# Shaping a nanobody against TusA

The target is the sulfur carrier protein TusA from Gammaproteobacteria: MRGNLAAESGKFAGDDLRQLPENSPMKSEHTLDARGLLCPEPVMMLHAAVRKVAPGEVLQMLATDPSTQRDVPKFCQFLGYELVDHREEESEFVYWIRKAEA

The starting binder is a nanobody: EVQLVESGGGVVQPGGSLRLSCAASGFTVSSFSMYWYRQAAGIERELIASIYTDGDTEYVDSVKGRFTISRDNSENTMYLQMNSLRAEDTGLYYCTALDDSNWKTLTPDSLYWGQGTLVTVSS

This is the structural model for those sequences.
């Protein structure tokens, strides 16, 4: 269990605000639900989704493909985004990604 | 209601060119992010080219400089111009569209797939 929440499969712990505002990313309010999709589709959708997120805001991503455990951190590292937190529970993964400032 | 129909596949010699088309209905091609995948026998599908709603494009390294993704709003069609074709480019080519026009939530139901068009590069 990482970060903010103990959890059951598929649950989101968006109320933990150690590093972030409690009500999640502001106007972007983006959730990418990529559960059930396999490589490369989760990261393909992530590339599209972050284009709609304002700089400094956080995107929540849900996934079930284990390849995302490698690919999402690589995505963040490549773009200079912050992987704020991540969680794995019963073969479901949740990632919180902060888009870099302009 | 959303439909994607690929065309333009065929047999071509190495070094040749093909232009694939993806005719879209049920949405405007500029309003969704759109993609080309390919699948060779025995290999997982590979995302090879992307065009986003803001007009940005991305390519995998193996096709950079040889392939160009584009779209034409007047024909409501996305294209893949493939130049300098190699035997390794042989495969079934699919177009996909992601309904990211509502940017609040994306789900697997936001993805649409065509049926594919076959490209064979052989001497």
């Amino acid at each position: 269990m990482r970060g903010n929440l103990a959890a059951e499969s598929g649950k989101f712990a968006g109320d933990d605000l150690r590093q972030l505002p409690e009500n999640s990313p502001m106007k972007s309010e983006h959730t990418l639900d990529a559960r059930g999709l396999l490589c490369p589709e989760p990261v393909m959708m992530l590339h599209a989704a972050v284009r709609k997120v304002a700089p400094g805001e956080v995107l929540q991503m849900l996934a079930t493909d284990p390849s995302t455990q490698r690919d999402v951190p690589k995505f963040c590292q490549f773009l200079g985004y912050e992987l704020v937190d991540h969680r794995e529970e019963e073969s479901e993964f949740v990632y919180w990604i902060r888009k870099a400032e302009a | 209601e959303v439909q994607l129909v690929e065309s333009g596949g065929g047999v071509v010699q190495p070094g040749g060119s093909l232009r694939l088309s993806c005719a879209a209905s049920g949405f405007t091609v500029s309003s969704f992010s759109m993609y080309w995948y390919r699948q060779a026998a025995g290999i997982e599908r590979e995302l090879i080219a992307s065009i986003y709603t803001d007009g940005d494009t991305e390519y995998v390294d193996s096709v950079k400089g040889r392939f160009t993704i584009s779209r034409d709003n007047s024909e409501n069609t996305m294209y893949l111009q493939m130049n300098s074709l190699r035997a390794e480019d042989t495969g079934l080519y699919y177009c996909t569209a992601l309904d990211d026009s509502n940017w609040k939530t994306l789900t697997p139901d936001s993805l649409y797939w065509g049926q594919g068009t076959l490209v064979t590069v052989s001497s």

The site has two parts. A TusA helix offers Met44, Met45 and Ala48 for packing, flanked by the charged Glu41, Arg51 and Lys52. Beside it, a TusA strand running from His30 to Asp33 pairs with the backbone of the nanobody's CDR3 loop.

All structures and outcomes here are computed predictions, unconfirmed by experiment. Numbering is sequential along each chain and follows no antibody scheme. Residues belong to the binder unless marked as the target's, and the starting nanobody is the first lead.

## The helix face and its surroundings

The first design changes tyrosine 35 to histidine, threonine 53 to asparagine and lysine 104 to glycine. Tyr35 rests on target Met44, Thr53 grazes target Lys52, and Lys104 pairs backbones with target Thr31. The model estimates that these changes greatly diminish binding. No reliable pose emerges. Lost packing or a floppier CDR3 could be responsible.

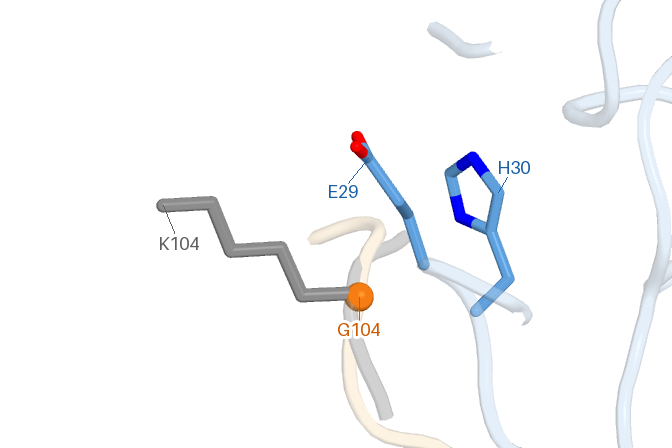
Lysine 104 to glycine near target Glu29 and His30, with the old side chain gray, the new orange and target residues blue. Throughout, dashed lines are the polar contacts of just the one model drawn; some don't hold up in repeat predictions, and the text doesn't count them.

The next design changes tyrosine 52 to phenylalanine in CDR2, where the ring lies against target His47, Ala48 and Arg51. This leaves predicted affinity about as it is, and Tyr52 stays. Phe52 touches the same residues, suggesting that the hydroxyl adds little.

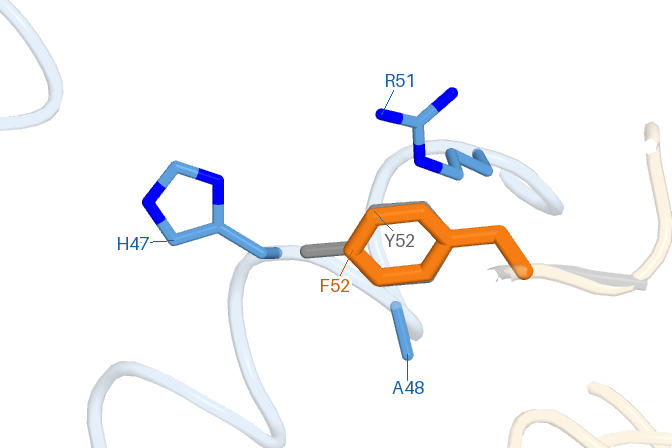
Tyrosine 52 to phenylalanine beside target His47, Ala48 and Arg51.

Another design combines aspartate 54 to glutamine, leucine 98 to tryptophan and threonine 105 to asparagine. Asp54 forms a salt bridge with target Arg51, Leu98 meets target Met45, and Thr105 brushes target Thr31. Predicted affinity worsens, and the current lead stands. The pose is uncertain, leaving lost charge and crowding at position 98 as possible causes.

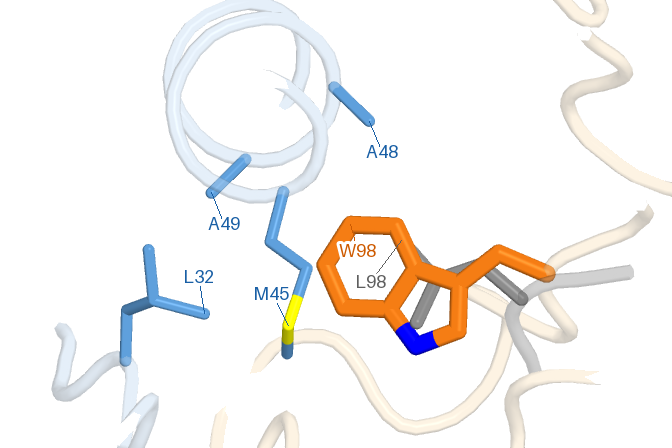
Leucine 98 to tryptophan among target Leu32, Met45, Ala48 and Ala49.

Changing tyrosine 52 to serine returns to the ring against target His47, Ala48 and Arg51. The binder is expected to show a large loss in affinity relative to the current lead. No dependable pose results, but since phenylalanine is tolerated, the ring itself appears to matter.

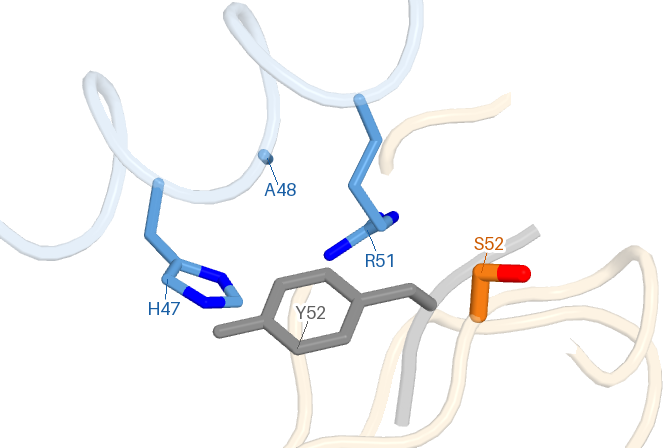
Tyrosine 52 to serine beside target His47, Ala48 and Arg51.

Next come aspartate 54 to leucine, leucine 98 to glutamine and aspartate 100 to asparagine. The old residues respectively pair with target Arg51, cover target Met45 and make a backbone hydrogen bond with target Lys52. The model estimates much weaker binding and cannot place the binder reliably. Removing acids near basic residues, or putting a polar amide against methionine, may be costly.

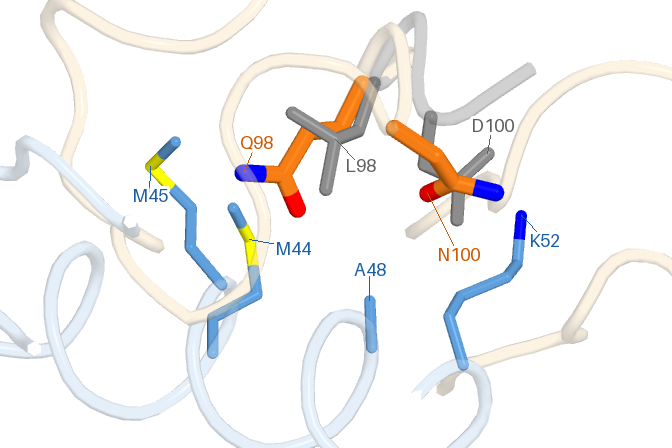
Aspartate 100 to asparagine and leucine 98 to glutamine, laid onto the earlier pose, with target Met44, Met45, Ala48 and Lys52.

## The strand edge and the basic end of the helix

In CDR3, a design changes tryptophan 103 to threonine. Trp103 leans on target His30 and Lys52 and makes a backbone hydrogen bond with that histidine. The change improves predicted affinity, and this design becomes the current lead. Thr103 keeps the hydrogen bond and the lysine contact but gives up packing on the histidine, while Tyr37 leaves target Met44. These losses do not explain the gain, though a compact residue may let the loop settle more easily.

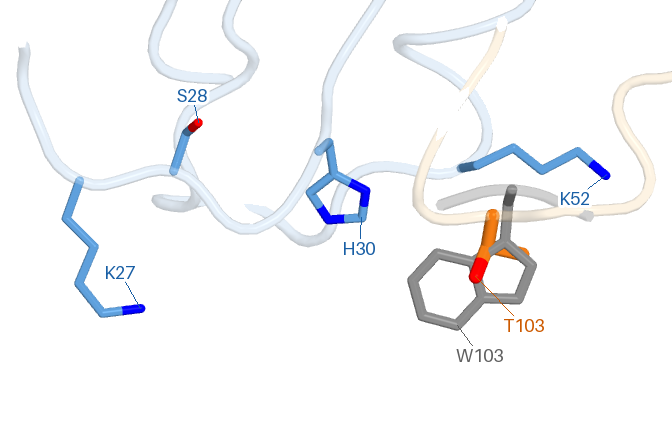
Tryptophan 103 to threonine near target Lys27, Ser28, His30 and Lys52.

The following design joins tyrosine 52 to serine, aspartate 56 to tyrosine and threonine 107 to glutamine. Tyr52 covers the helix, Asp56 bridges to target Arg51, and Thr107 touches target Asp33. Predicted affinity worsens sharply, with no trustworthy pose. Ser52 is damaging alone and could account for this, so the other changes cannot be judged.

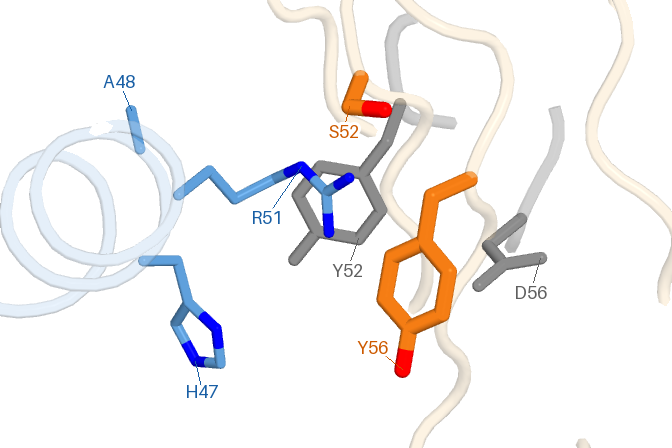
Tyrosine 52 to serine and aspartate 56 to tyrosine beside target His47, Ala48 and Arg51.

Changing lysine 104 to arginine alters a residue that pairs backbones with target Thr31. The binder is expected to show roughly the affinity of the current lead, which keeps Lys104. Arg104 preserves both charge and pairing, as suits a position that contacts the target through its main chain.

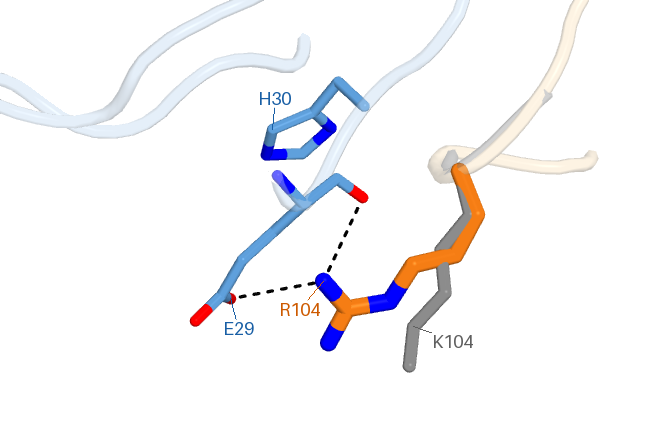
Lysine 104 to arginine near target Glu29 and His30.

One design combines aspartate 56 to glutamate, threonine 103 to leucine and lysine 104 to tyrosine. Asp56 pairs with target Arg51, while Thr103 and Lys104 bond to target His30 and Thr31. The model estimates greatly diminished binding. Yet the salt bridge and backbone bonds survive, so the contacts offer no explanation.

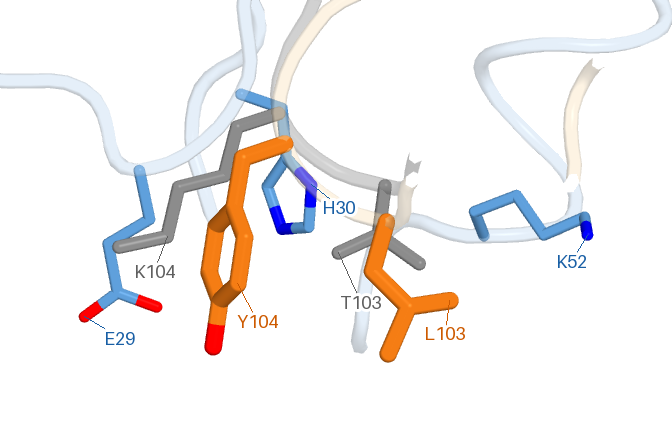
Lysine 104 to tyrosine and threonine 103 to leucine near target Glu29, His30 and Lys52, with the old binder laid onto the new pose.

Next is tyrosine 52 to tryptophan, again facing target His47, Ala48 and Arg51. The change greatly weakens predicted affinity. Trp52 reaches the same residues, but the binder shifts. Despite new contacts elsewhere, Leu47 leaves target Met44 and Leu98 leaves target Met45. The larger ring probably fits only at the expense of that hydrophobic packing.

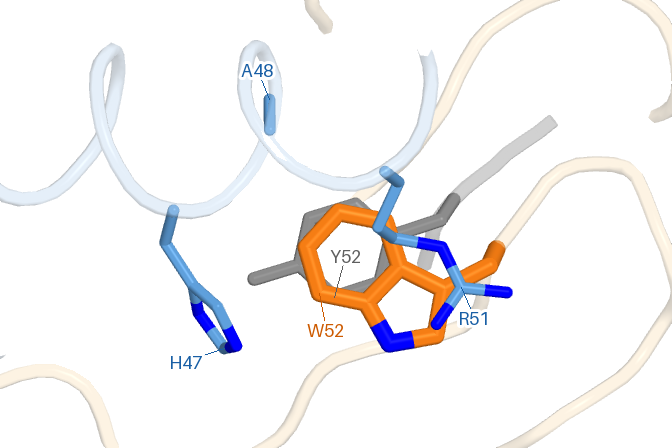
Tyrosine 52 to tryptophan beside target His47, Ala48 and Arg51.

Another design changes aspartate 54 to glutamate, lysine 104 to tyrosine and leucine 111 to tyrosine. The old residues meet target Arg51, Thr31 and Met44, respectively. Predicted affinity falls steeply, and no clear pose forms. Tyr111 may crowd the helix, although Tyr104 also appears in an earlier large loss.

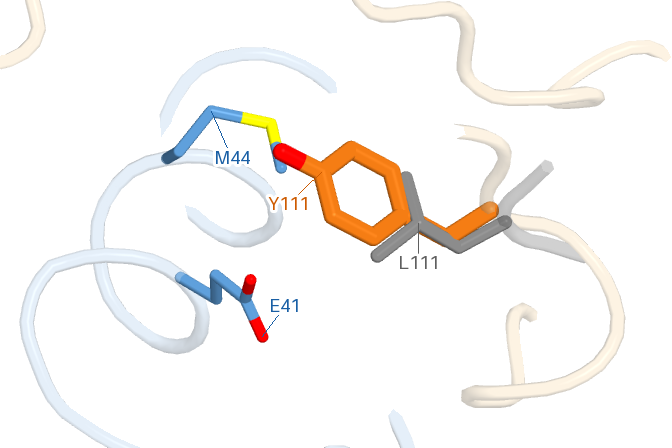
Leucine 111 to tyrosine near target Glu41 and Met44.

Along the strand, a design changes lysine 104 to arginine, threonine 105 to tyrosine and threonine 107 to serine. Lys104 pairs with target Thr31, Thr105 only skims that residue, and Thr107 rests on target Asp33. The binder is expected to show a large gain in affinity, and all three changes enter the current lead.

Tyr105 now lies across target Thr31 and Asp33 and hydrogen bonds to the latter, while Ser107 makes little contact. Elsewhere, Tyr37 gains a hydrogen bond to target Glu41, and Leu106 reaches target Met45. Tyrosine's broad ring and hydroxyl plausibly reinforce the backbone pairing, but no design isolates their effect.

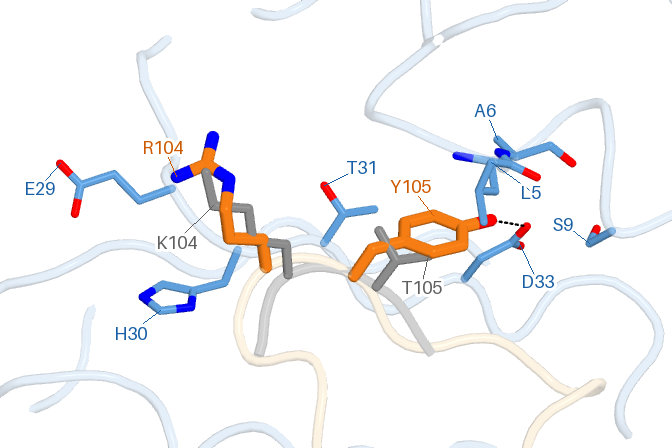
Threonine 105 to tyrosine and lysine 104 to arginine near target Glu29, His30, Thr31 and Asp33, with the old binder laid onto the new pose.

Changing aspartate 54 to glutamate lengthens an acid paired with target Arg51. The model estimates essentially unchanged binding, and Asp54 stays. Glu54 keeps the salt bridge and also packs against the arginine, suggesting that exact length matters little here.

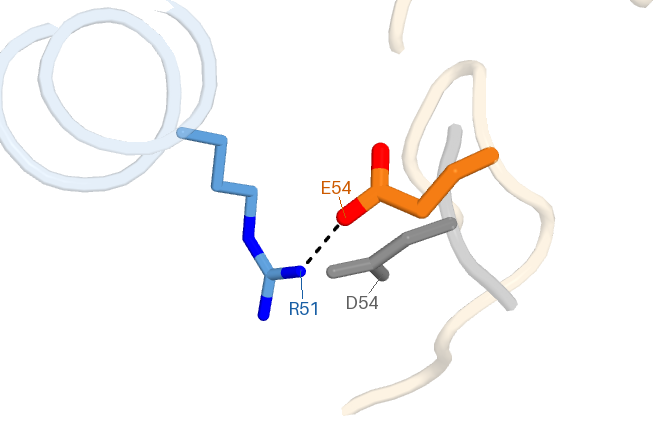
Aspartate 54 to glutamate beside target Arg51.

The next design changes tyrosine 52 to phenylalanine, aspartate 100 to alanine and leucine 106 to tryptophan. Tyr52 covers the helix, and Asp100 has a salt bridge and backbone bond with target Lys52. Leu106 pairs with the strand and touches target Leu32 and Met45. Together the changes greatly weaken predicted affinity. Ala100 scarcely reaches the lysine, Phe52 loses target His47, and Trp106 spreads onto target Ala49, Lys52 and Leu59. Lost charge or excess bulk may outweigh the wider contact.

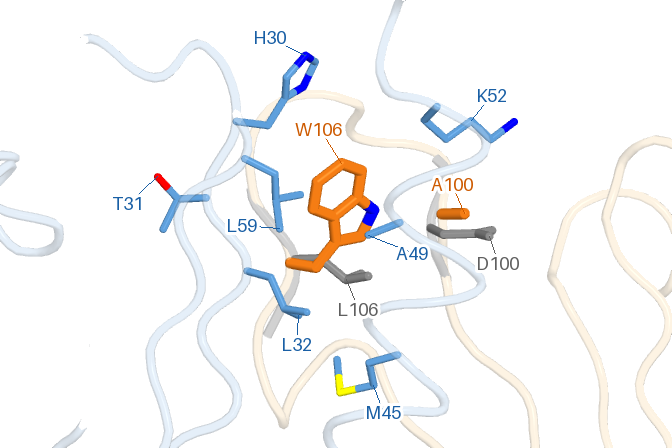
Leucine 106 to tryptophan and aspartate 100 to alanine among target residues including Leu32, Met45, Ala49, Lys52 and Leu59.

## Around target Lys52 and Ala48

Changing threonine 103 to proline affects a residue that bonds to target His30 and leans on target Lys52. Predicted affinity is about maintained, and Thr103 stays. Proline keeps both contacts, so the loop apparently accommodates its rigid ring.

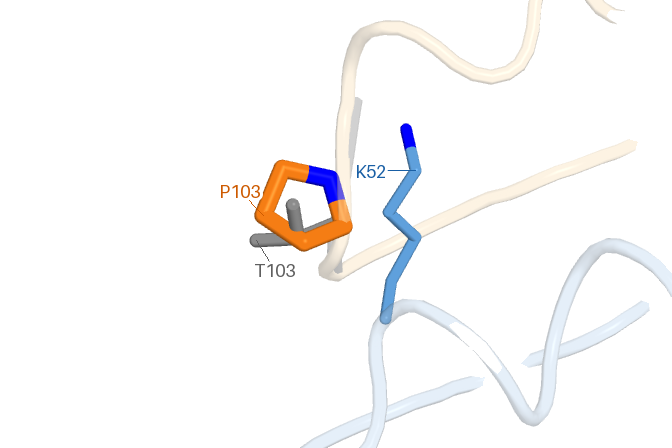
Threonine 103 to proline beside target Lys52.

In CDR2, threonine 53 to serine trims a residue that hardly touches target Lys52. The binder is expected to show near parity with the current lead, which keeps Thr53. Ser53 hydrogen bonds to the lysine, perhaps merely replacing a bond to water.

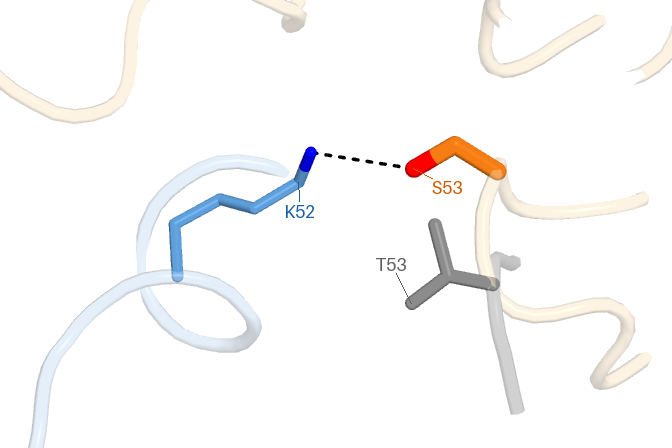
Threonine 53 to serine beside target Lys52.

A further design combines serine 30 to asparagine, threonine 103 to proline and serine 110 to asparagine. Neither serine contacts TusA consistently, while Thr103 meets target His30 and Lys52. The model estimates stronger binding, and this design becomes the current lead. Neither asparagine makes a lasting contact, and Pro103, neutral alone, keeps only its backbone bond to target His30. The contacts leave this gain unexplained.

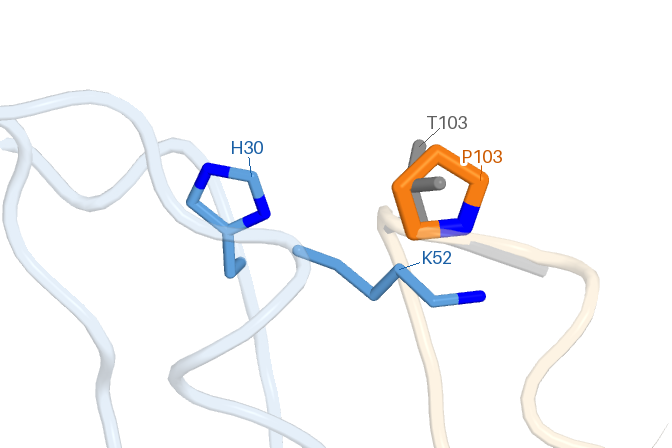
Threonine 103 to proline near target His30 and Lys52.

In CDR1, serine 33 to isoleucine enlarges a residue that just reaches target Ala48. The change weakens predicted affinity. Ile33 packs against the alanine, but Tyr52 loses target His47 and Ala48, and Tyr37 loses its bond to target Glu41. The branched side chain seems to compete with Tyr52 for space.

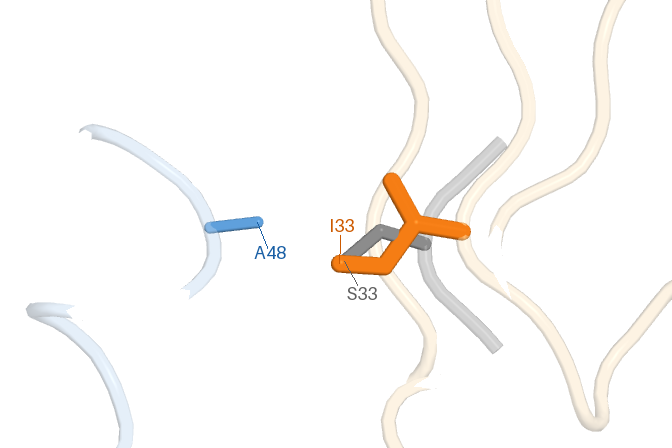
Serine 33 to isoleucine beside target Ala48.

Another design changes aspartate 54 to glutamine, glutamate 58 to threonine and aspartate 100 to asparagine. Asp54 and Glu58 bridge to target Arg51, and Asp100 bonds to target Lys52. Predicted affinity worsens greatly. These interactions vanish, the binder shifts, and Tyr52 and Leu98 lose packing on the helix. Collectively, the acids probably help position the binder.

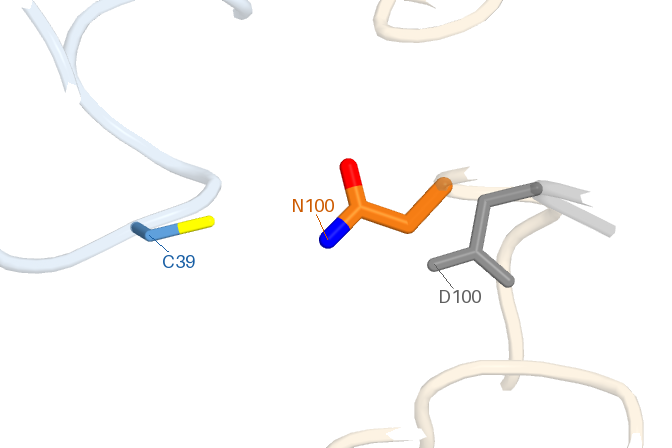
Aspartate 100 to asparagine near target Cys39, with the old binder laid onto the new pose.

## The whole interface

The best design overall is: EVQLVESGGGVVQPGGSLRLSCAASGFTVNSFSMYWYRQAAGIERELIASIYTDGDTEYVDSVKGRFTISRDNSENTMYLQMNSLRAEDTGLYYCTALDDSNPRYLSPDNLYWGQGTLVTVSS

It carries Asn30, Pro103, Arg104, Tyr105, Ser107 and Asn110. Its interface is confidently modelled, and its predicted binding is far better than the starting nanobody's.

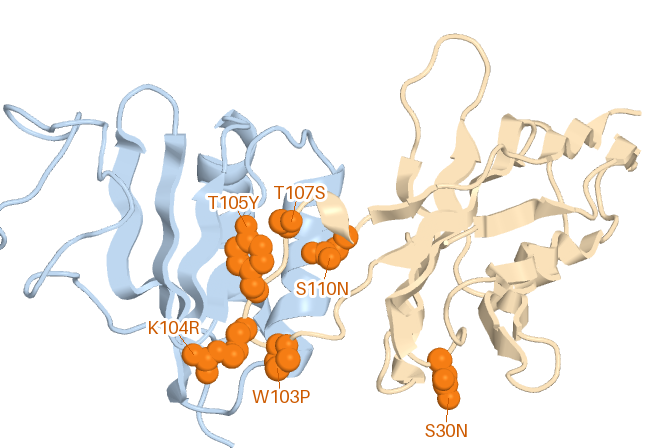
The final complex, with TusA pale blue, the binder pale orange and side chains that differ from the start as orange spheres.

On the helix, the predictions favor tyrosine or phenylalanine at binder position 52, with acids at 54, 56 and 58 around target Arg51 and Asp100 near target Lys52. They favor keeping Tyr35, Leu47, Leu98 and Leu111 against target Met44 and Met45. Along the strand, they favor intact backbone bonds from positions 103, 104 and 106, a compact residue at 103, and Tyr105 together with Arg104 and Ser107.

They disfavor shrinking or enlarging the ring at 52, adding bulk at 33 and removing several acids at once. Combinations that put large aromatics at 98, 104, 106 or 111 also fare poorly, although none of those changes is tested alone.